Client: The target is a molybdopterin converting factor small subunit from Bacteroidota, possibly just one domain: MKKILLLFFALLNFATCRGQSAYVILKDKETITDLITIYKVLPESSTTTELSEAELDLVKKASIEYIKDFNTAISEEFRKRGERKKYAKMYQIENLSNYKIQYVPYLNGKGEKEIWINGFCNDFDKDWRRELIHVFDGGNCYFTIRLNLTTGERLGIGTNGYA

The starting design is a 70-residue minibinder: HSFFFFFYQFSDKAKIIIQFLVQEYGLSSEDKEKLGEALEEYLEESGGDFASDEEEEKLEKFVRDFAENR

Here is the predicted structure of the unmutated complex.
Amino acid sequence: MKKILLLFFALLNFATCRGQSAYVILKDKETITDLITIYKVLPESSTTTELSEAELDLVKKASIEYIKDFNTAISEEFRKRGERKKYAKMYQIENLSNYKIQYVPYLNGKGEKEIWINGFCNDFDKDWRRELIHVFDGGNCYFTIRLNLTTGERLGIGTNGYA
Amino acid sequence: HSFFFFFYQFSDKAKIIIQFLVQEYGLSSEDKEKLGEALEEYLEESGGDFASDEEEEKLEKFVRDFAENR
Repeated sequence: MKKILLLFFALLNFATCRGQSAYVILKDKETITDLITIYKVLPESSTTTELSEAELDLVKKASIEYIKDFNTAISEEFRKRGERKKYAKMYQIENLSNYKIQYVPYLNGKGEKEIWINGFCNDFDKDWRRELIHVFDGGNCYFTIRLNLTTGERLGIGTNGYA
Repeated sequence: HSFFFFFYQFSDKAKIIIQFLVQEYGLSSEDKEKLGEALEEYLEESGGDFASDEEEEKLEKFVRDFAENR
């Protein structure tokens, strides 16, 4: 009876862990510089910072709620315009376990901690744990989120467009 | 490519409207690039907040006019 109960706990925990996205935290100066100068997705005032485990947990919770609201807004906009559900799904972020995620913490010009979140389903066989994956199309295979962790403000969310 | 860079500067709702219209008109990659350039100028002039229904309607009209005259 104890062994059967342990097996159920192990199976439940294993299934829960399988639902999480693979991720990395990119916090080096070169990454921040590239996001400012090459990819132009961060303000020029952005500087490096650290991300604690507790902060990462908050980021994960906040991003899940932001994604939920984003997906709802897309569904409502397309429904309001009489569009088929399948078109809305092309822009929605679903099944987070299918994404690899890069978390990039930074400080804004006021010294507040913000985070840039880069999600992708295709890494093009690049070493995504060390270098940014940044593409301009590919639809909902690619998403970005920005959050202000100091204030709780949502700064932006979106998926890529289609070629 | 400037379209996706300036696209990030729009509010969440403005981005949804733009994506919808791109899909509705079936814009080519070339037309999307030209739209991105036009939206860059639009954003600089408007300030990019898009907080009101009026500003959303103006944006929608701008994109529709672009798509219909492409």

What is the site like?

Consultant: It spans target helices bearing aromatic and charged side chains, with neighbouring strands and loops. All structures and binding outcomes here are computed, and none is measured. The starting design, our first running best, has no reliable pose, so its residues have no assignable contacts.

Client: The first step is p.Phe5Trp/p.Ile16His, in the binder's first and second helices. Can it be regarded as beneficial for engaging the target?

Consultant: No, it is predicted to be detrimental. The pose stays uncertain, so contacts cannot tell us which mutation matters.

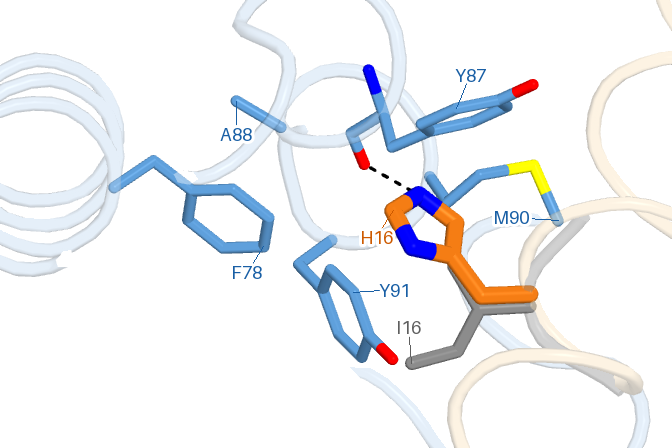
Binder p.Ile16His near target Phe78, Tyr87 and Tyr91, with the old binder laid onto the new pose; old side chains are gray, new ones orange and target residues blue. Only one of the repeated predictions is pictured each time, with dashes for its possible hydrogen bonds; only those that persist from model to model count as bonds in the text.

Client: What happens to binding with p.Phe5Ile/p.Phe20Tyr, in the same two helices?

Consultant: It is expected to stay put, still without a dependable pose. Position 5 remains hydrophobic and position 20 aromatic, which may make these mild changes.

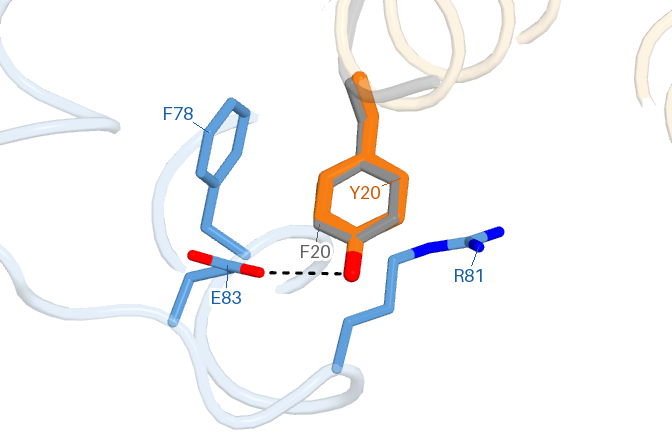
Binder p.Phe20Tyr with target Phe78, Arg81 and Glu83.

Client: Up, down or flat: binding after p.Lys15Tyr/p.Phe20Gln, both in the second helix?

Consultant: Down, in the prediction. The binder loses a positive charge and its ring at position 20, but without a settled pose neither can be blamed.

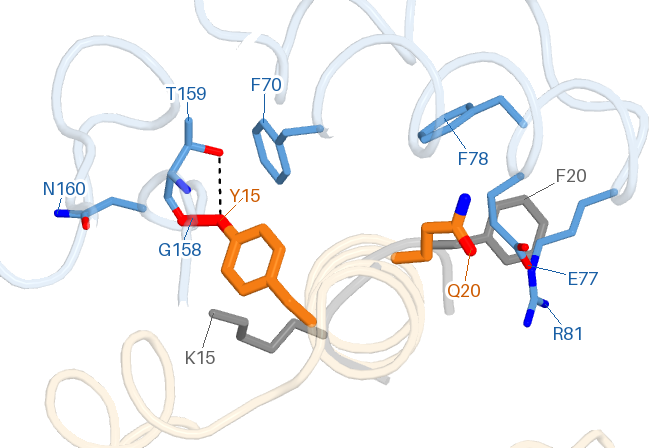
Binder p.Lys15Tyr/p.Phe20Gln with target Phe70, Glu77, Phe78 and Arg81.

Client: If p.Phe5Ile/p.Lys15Glu were made, would binding suffer?

Consultant: Yes, modelled binding would suffer, with placement still unclear. Ile5 was tolerated alongside Tyr20, so suspicion falls on the charge reversal, though it is not tested alone.

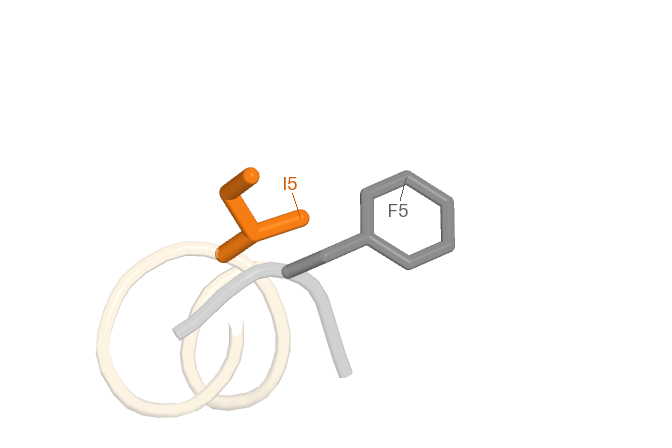
Binder p.Phe5Ile, with the old binder laid onto the new pose and no target residue close enough to draw.

Client: Compared with the running best, does p.His1Gln/p.Phe7Leu, at the binder's tip and in its first helix, improve binding?

Consultant: No, predicted binding is on a par. No trustworthy contacts emerge to interpret.

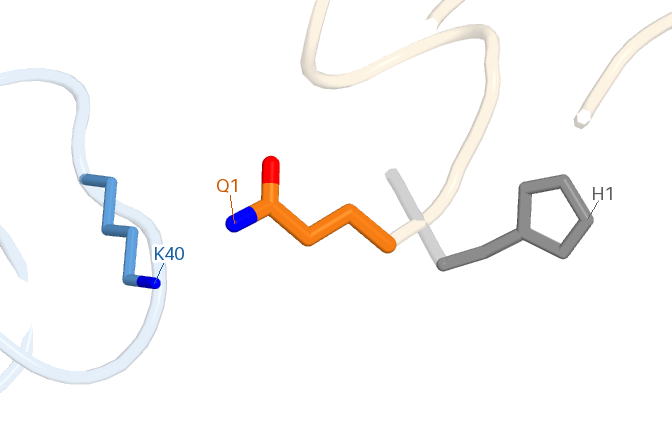
Binder p.His1Gln with target Lys40.

Client: Is p.Phe5Met alone a favourable change?

Consultant: It is computed to be neutral, and the pose remains unresolved. A flexible hydrophobic chain apparently serves as well as the ring.

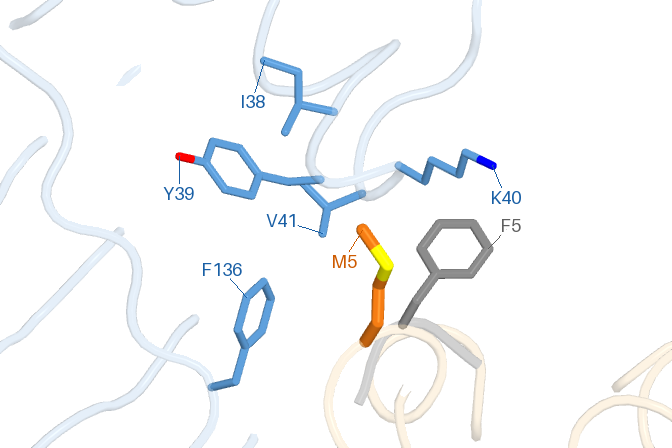
Binder p.Phe5Met with target Tyr39, Lys40, Val41 and Phe136.

Client: Can p.Phe20Asn/p.Glu60Val, in the second and fourth helices, be considered beneficial?

Consultant: No, the model finds it detrimental and offers no firm pose. Both variants with an amide at position 20 fare worse, hinting that the ring matters, but each carries another mutation.

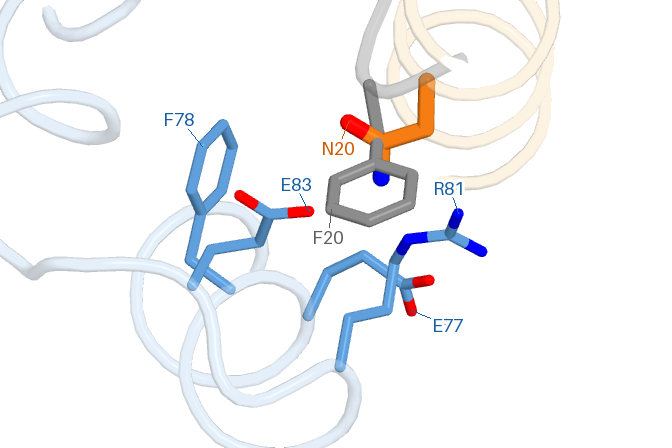
Binder p.Phe20Asn with target Glu77, Phe78, Arg81 and Glu83.

Client: What happens to binding with p.Phe4Ile, in the first helix?

Consultant: It likely stays put, by the prediction. The binder still has no definite placement, and nothing suggests it needs a ring here.

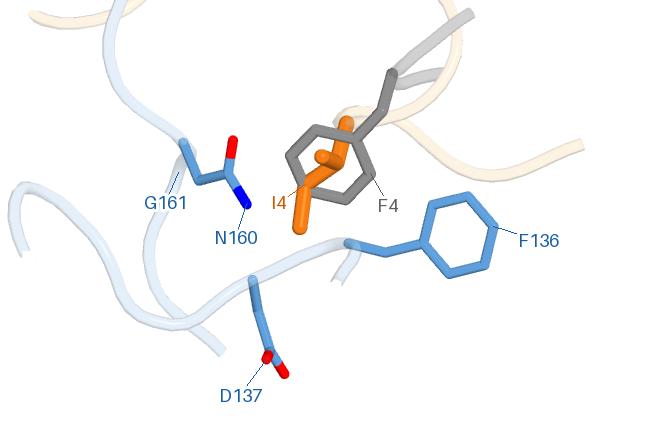
Binder p.Phe4Ile with target Phe136, Asp137, Asn160 and Gly161.

Client: Up, down or flat after p.Asp12Glu/p.Ile16Arg, both in the second helix?

Consultant: Down, as computed. One mutation lengthens an acid and the other puts a charge in place of a hydrocarbon. The uncertain pose cannot separate their effects.

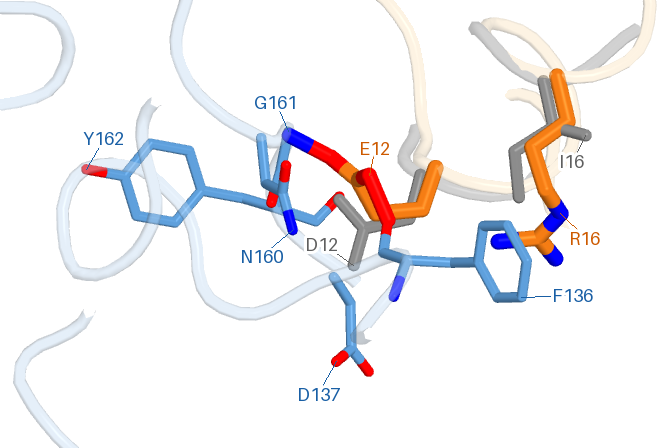
Binder p.Asp12Glu/p.Ile16Arg near target Phe136, Asp137 and Tyr162, with the old binder laid onto the new pose.

Client: Would binding suffer with p.Asp12Pro alone?

Consultant: Yes, it is predicted to suffer. There is no credible pose to explain why, but proline removes the carboxylate and constrains the backbone. With the Glu12 result, this suggests the position may prefer aspartate's particular shape. The starting design remains the running best.

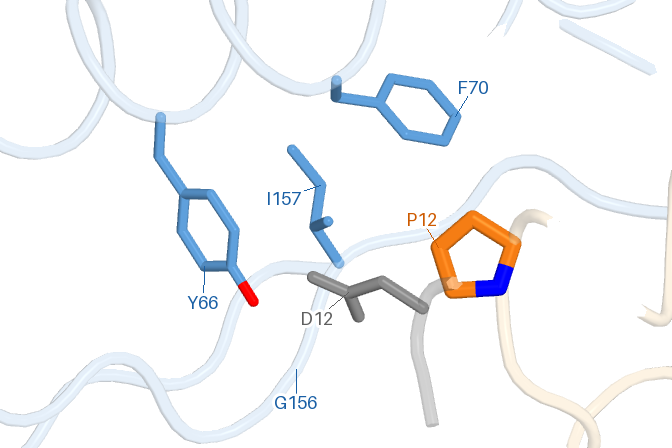
Binder p.Asp12Pro with target Tyr66, Phe70, Gly156 and Ile157.

Client: Does p.His1Met/p.Gln23Asp, at the tip and in the second helix, improve on it?

Consultant: Yes, predicted binding improves greatly, and a defined pose appears. Binder Asp23 hydrogen-bonds to target Tyr91 and rests against it, while Met1 makes no consistent contact. A short carboxylate suits a tyrosine hydroxyl, so Asp23 is the likelier contributor, although it is not isolated. Both mutations enter the running best.

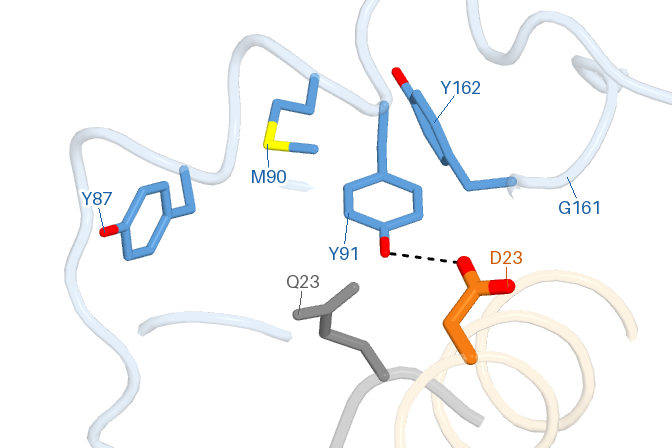
Binder p.Gln23Asp with target Tyr91, Gly161 and Tyr162.

Client: In the fourth helix, binder Glu60 forms a salt bridge with target Arg81 but lies near the like-charged Glu77. Binder Arg64 is close to Arg81, another like pair. Is p.Glu60Gln/p.Arg64Leu favourable?

Consultant: No, it is modelled as unfavourable. Gln60 makes only a hydrogen bond to Arg81, and Leu64 has no lasting contact. The pose shifts: binder Lys13 pairs with Glu77 and Asp23 meets Gly161, but Ile16 leaves Glu77 and Lys15 loses its hydrogen bond to the target Ile157 backbone. Losing the Arg81 salt bridge may outweigh the relief from repulsion.

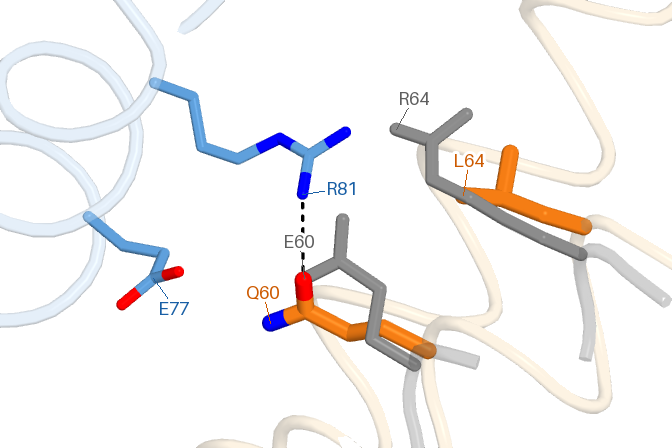
Binder p.Glu60Gln/p.Arg64Leu with target Glu77 and Arg81.

Client: Binder Phe4 lies against target Phe136. Can p.Phe4His be regarded as beneficial?

Consultant: No, it is predicted to be inconsequential. His4 also leans on Phe136, though the pose moves and binder Tyr8 parts from target Arg146. Given the earlier isoleucine result, position 4 seems permissive.

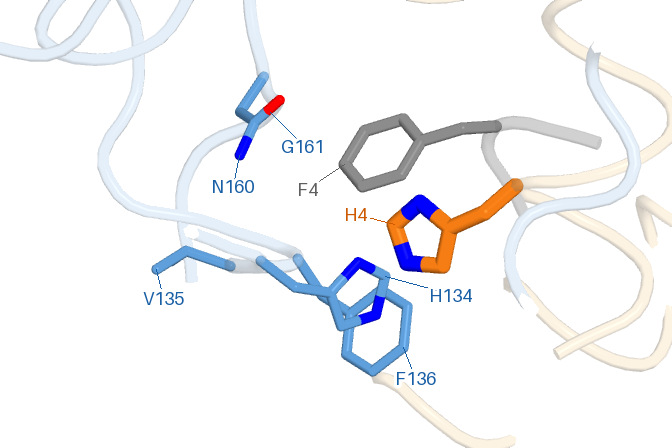
Binder p.Phe4His with target His134, Val135 and Phe136.

Client: Phe4 still rests on Phe136, and binder Gln19 only grazes target Tyr91 and the stretch from Thr159 to Tyr162. What happens with p.Phe4Ala/p.Gln19Glu?

Consultant: Predicted binding goes down sharply, and the pose is no longer reliable. Alanine removes most of the packing surface. Glutamate cannot donate side-chain hydrogen bonds and could be unwelcome near backbone carbonyls. Either might be responsible.

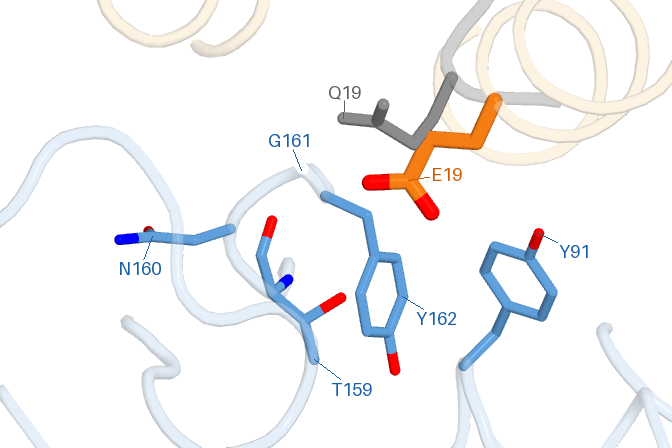
Binder p.Gln19Glu with target Tyr91 and Thr159 through Tyr162.

Client: Binder Ile16 nestles against target Phe70, Ala73, Ile74 and Glu77, while Arg64 remains near Arg81. Up, down or flat after p.Ile16Thr/p.Arg64Met?

Consultant: Far down in the model, with no convincing pose left. Threonine is smaller and more polar, probably a poor match for that largely hydrophobic patch. Histidine and arginine here also accompanied declines. However, none was tested alone, and both Arg64 replacements accompany declines too.

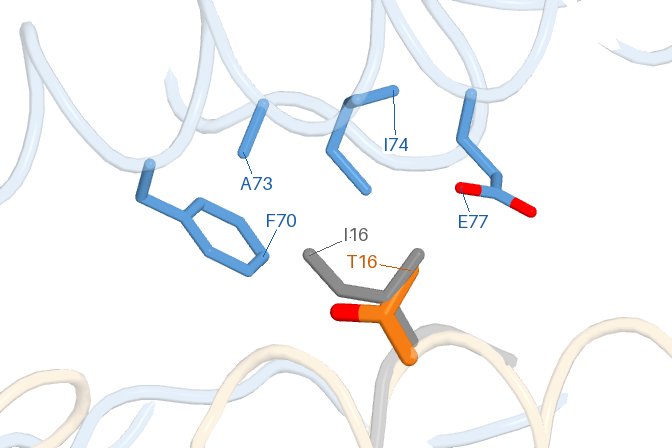
Binder p.Ile16Thr with target Phe70, Ala73, Ile74 and Glu77, the variant laid onto the earlier design's pose.

Client: Gln19 just brushes Tyr91 and residues 159 to 162, and binder Val22 has no regular target contact. Would binding suffer with p.Gln19Asn/p.Val22Ala?

Consultant: No, it is expected to improve. Asn19 sits against Tyr91 and hydrogen-bonds to the backbone of target Thr159, Asn160 and Gly161, while Ala22 stays out of contact. The shorter amide plausibly fits the backbone better, though Ala22 could contribute indirectly.

Elsewhere, binder Ile17 reaches Glu77, Asp23 meets Gly161, and Glu24 comes near target Glu83. Lys15 loses its bond to Ile157, and Arg64 is no longer close to Arg81. Both mutations are carried forward.

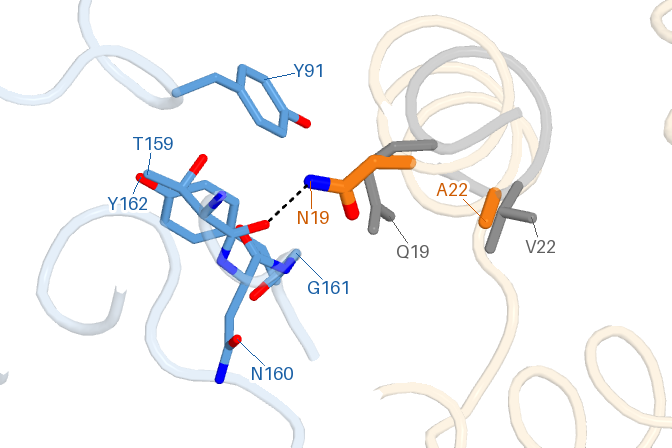
Binder p.Gln19Asn/p.Val22Ala with target Tyr91 and Thr159 through Tyr162.

Client: Binder Glu24, in the second helix, now has that like-charged neighbour, Glu83. Does p.Glu24Lys improve on the running best?

Consultant: Yes, computed binding improves, and this single mutation is kept. Lys24 makes no steady contact, so the gain probably comes from removing repulsion rather than adding a bond.

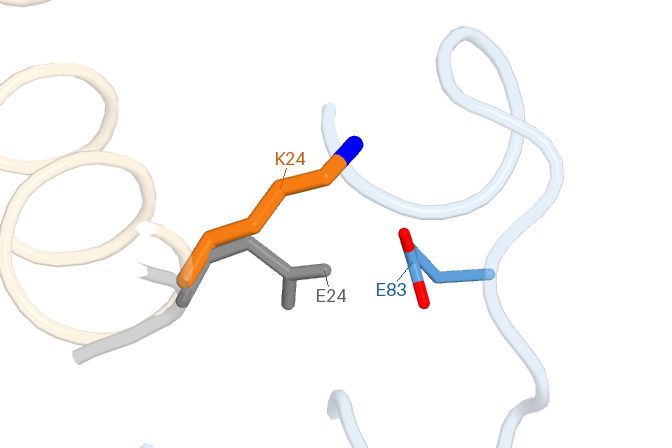
Binder p.Glu24Lys with target Glu83.

Client: Neither binder Phe3 nor Tyr25 touches the target consistently. Is p.Phe3Leu/p.Tyr25Lys favourable?

Consultant: No, the prediction is unfavourable. Neither replacement engages the target. Lys24 gains a salt bridge with Glu83, while Ile17 and Glu60 both lose their proximity to Glu77. These contacts do not clearly explain the decline; the aromatic residues may support the binder's own fold.

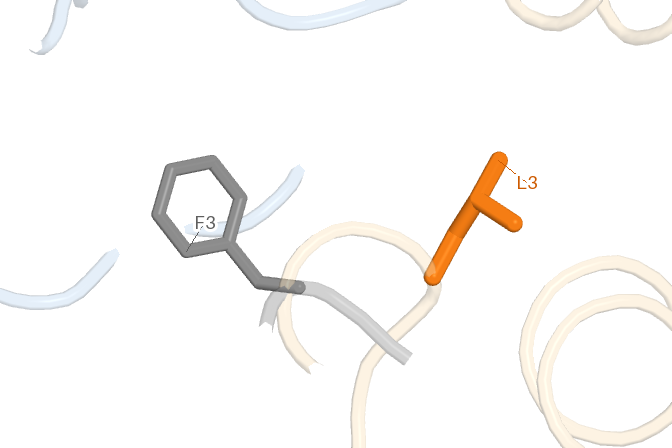
Binder p.Phe3Leu, with the old binder laid onto the new pose and no target residue close enough to draw.

Client: Binder Glu56, in the fourth helix, skims target Lys80. Can p.Glu56Leu be considered beneficial?

Consultant: No, it is inconsequential in the model and is not kept. Leu56 has no persistent contact, suggesting a peripheral position. The Lys24 salt bridge with Glu83 appears again, without a net gain.

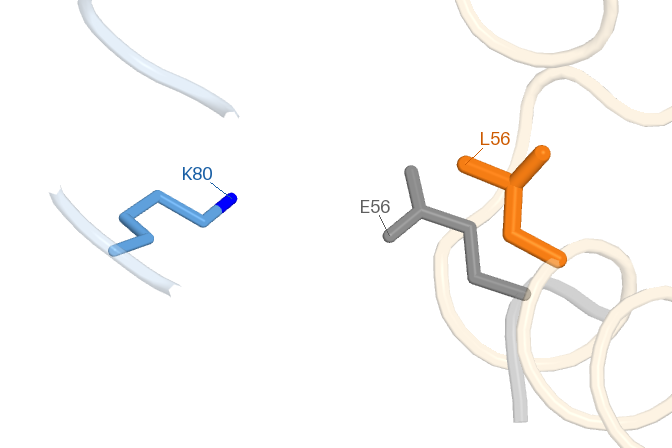
Binder p.Glu56Leu with target Lys80.

Client: Which design is best overall?

Consultant: The one carrying p.His1Met/p.Gln19Asn/p.Val22Ala/p.Gln23Asp/p.Glu24Lys. It is predicted to bind far better than the start, with a confidently modelled interface. Its sequence is: MSFFFFFYQFSDKAKIIINFLADKYGLSSEDKEKLGEALEEYLEESGGDFASDEEEEKLEKFVRDFAENR

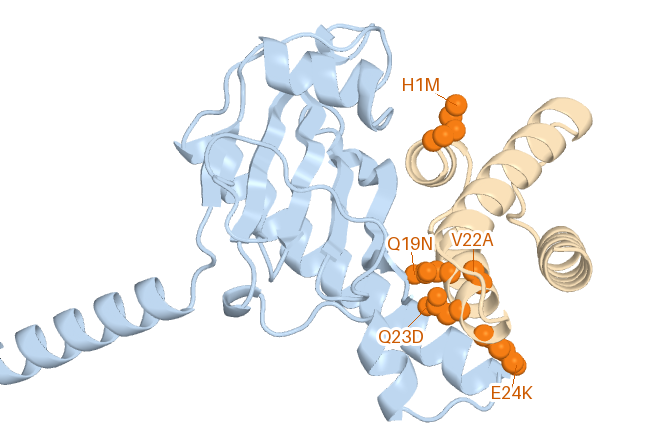
The whole final complex, with the target pale blue, the binder pale orange and side chains that differ from the start as orange spheres.

Client: What does this target want from a binder?

Consultant: The predictions favour a second helix that combines hydrophobic packing with short polar side chains. Binder Ile16 covers target Phe70, Ala73, Ile74 and Glu77, with Ile17 also against Glu77. Phe20 lies on Phe78, Arg81 and Glu83. These positions appear to need nonpolar bulk, with an aromatic ring at 20.

For hydrogen bonds, the predictions favour Asp12 against Tyr66 and the Ile157 backbone, Asn19 against the Thr159 and Gly161 backbone, and Asp23 against Tyr91 and the Tyr162 backbone.

Around that core, binder Glu60 pairs with Arg81 and Lys32 bonds to the Tyr162 backbone. In the final model, Met1 rests on target Lys40, Phe4 on Val41, and Tyr8 on Val41, Leu42, Pro43 and Arg146.

The clearest things to avoid are an acid at 24, beside Glu83, and proline at 12. Less certainly, since the mutations came in pairs, the predictions discourage polar residues at 16, amides at 20, glutamate at 19, alanine at 4, and giving up Lys15, Glu60 or Arg64.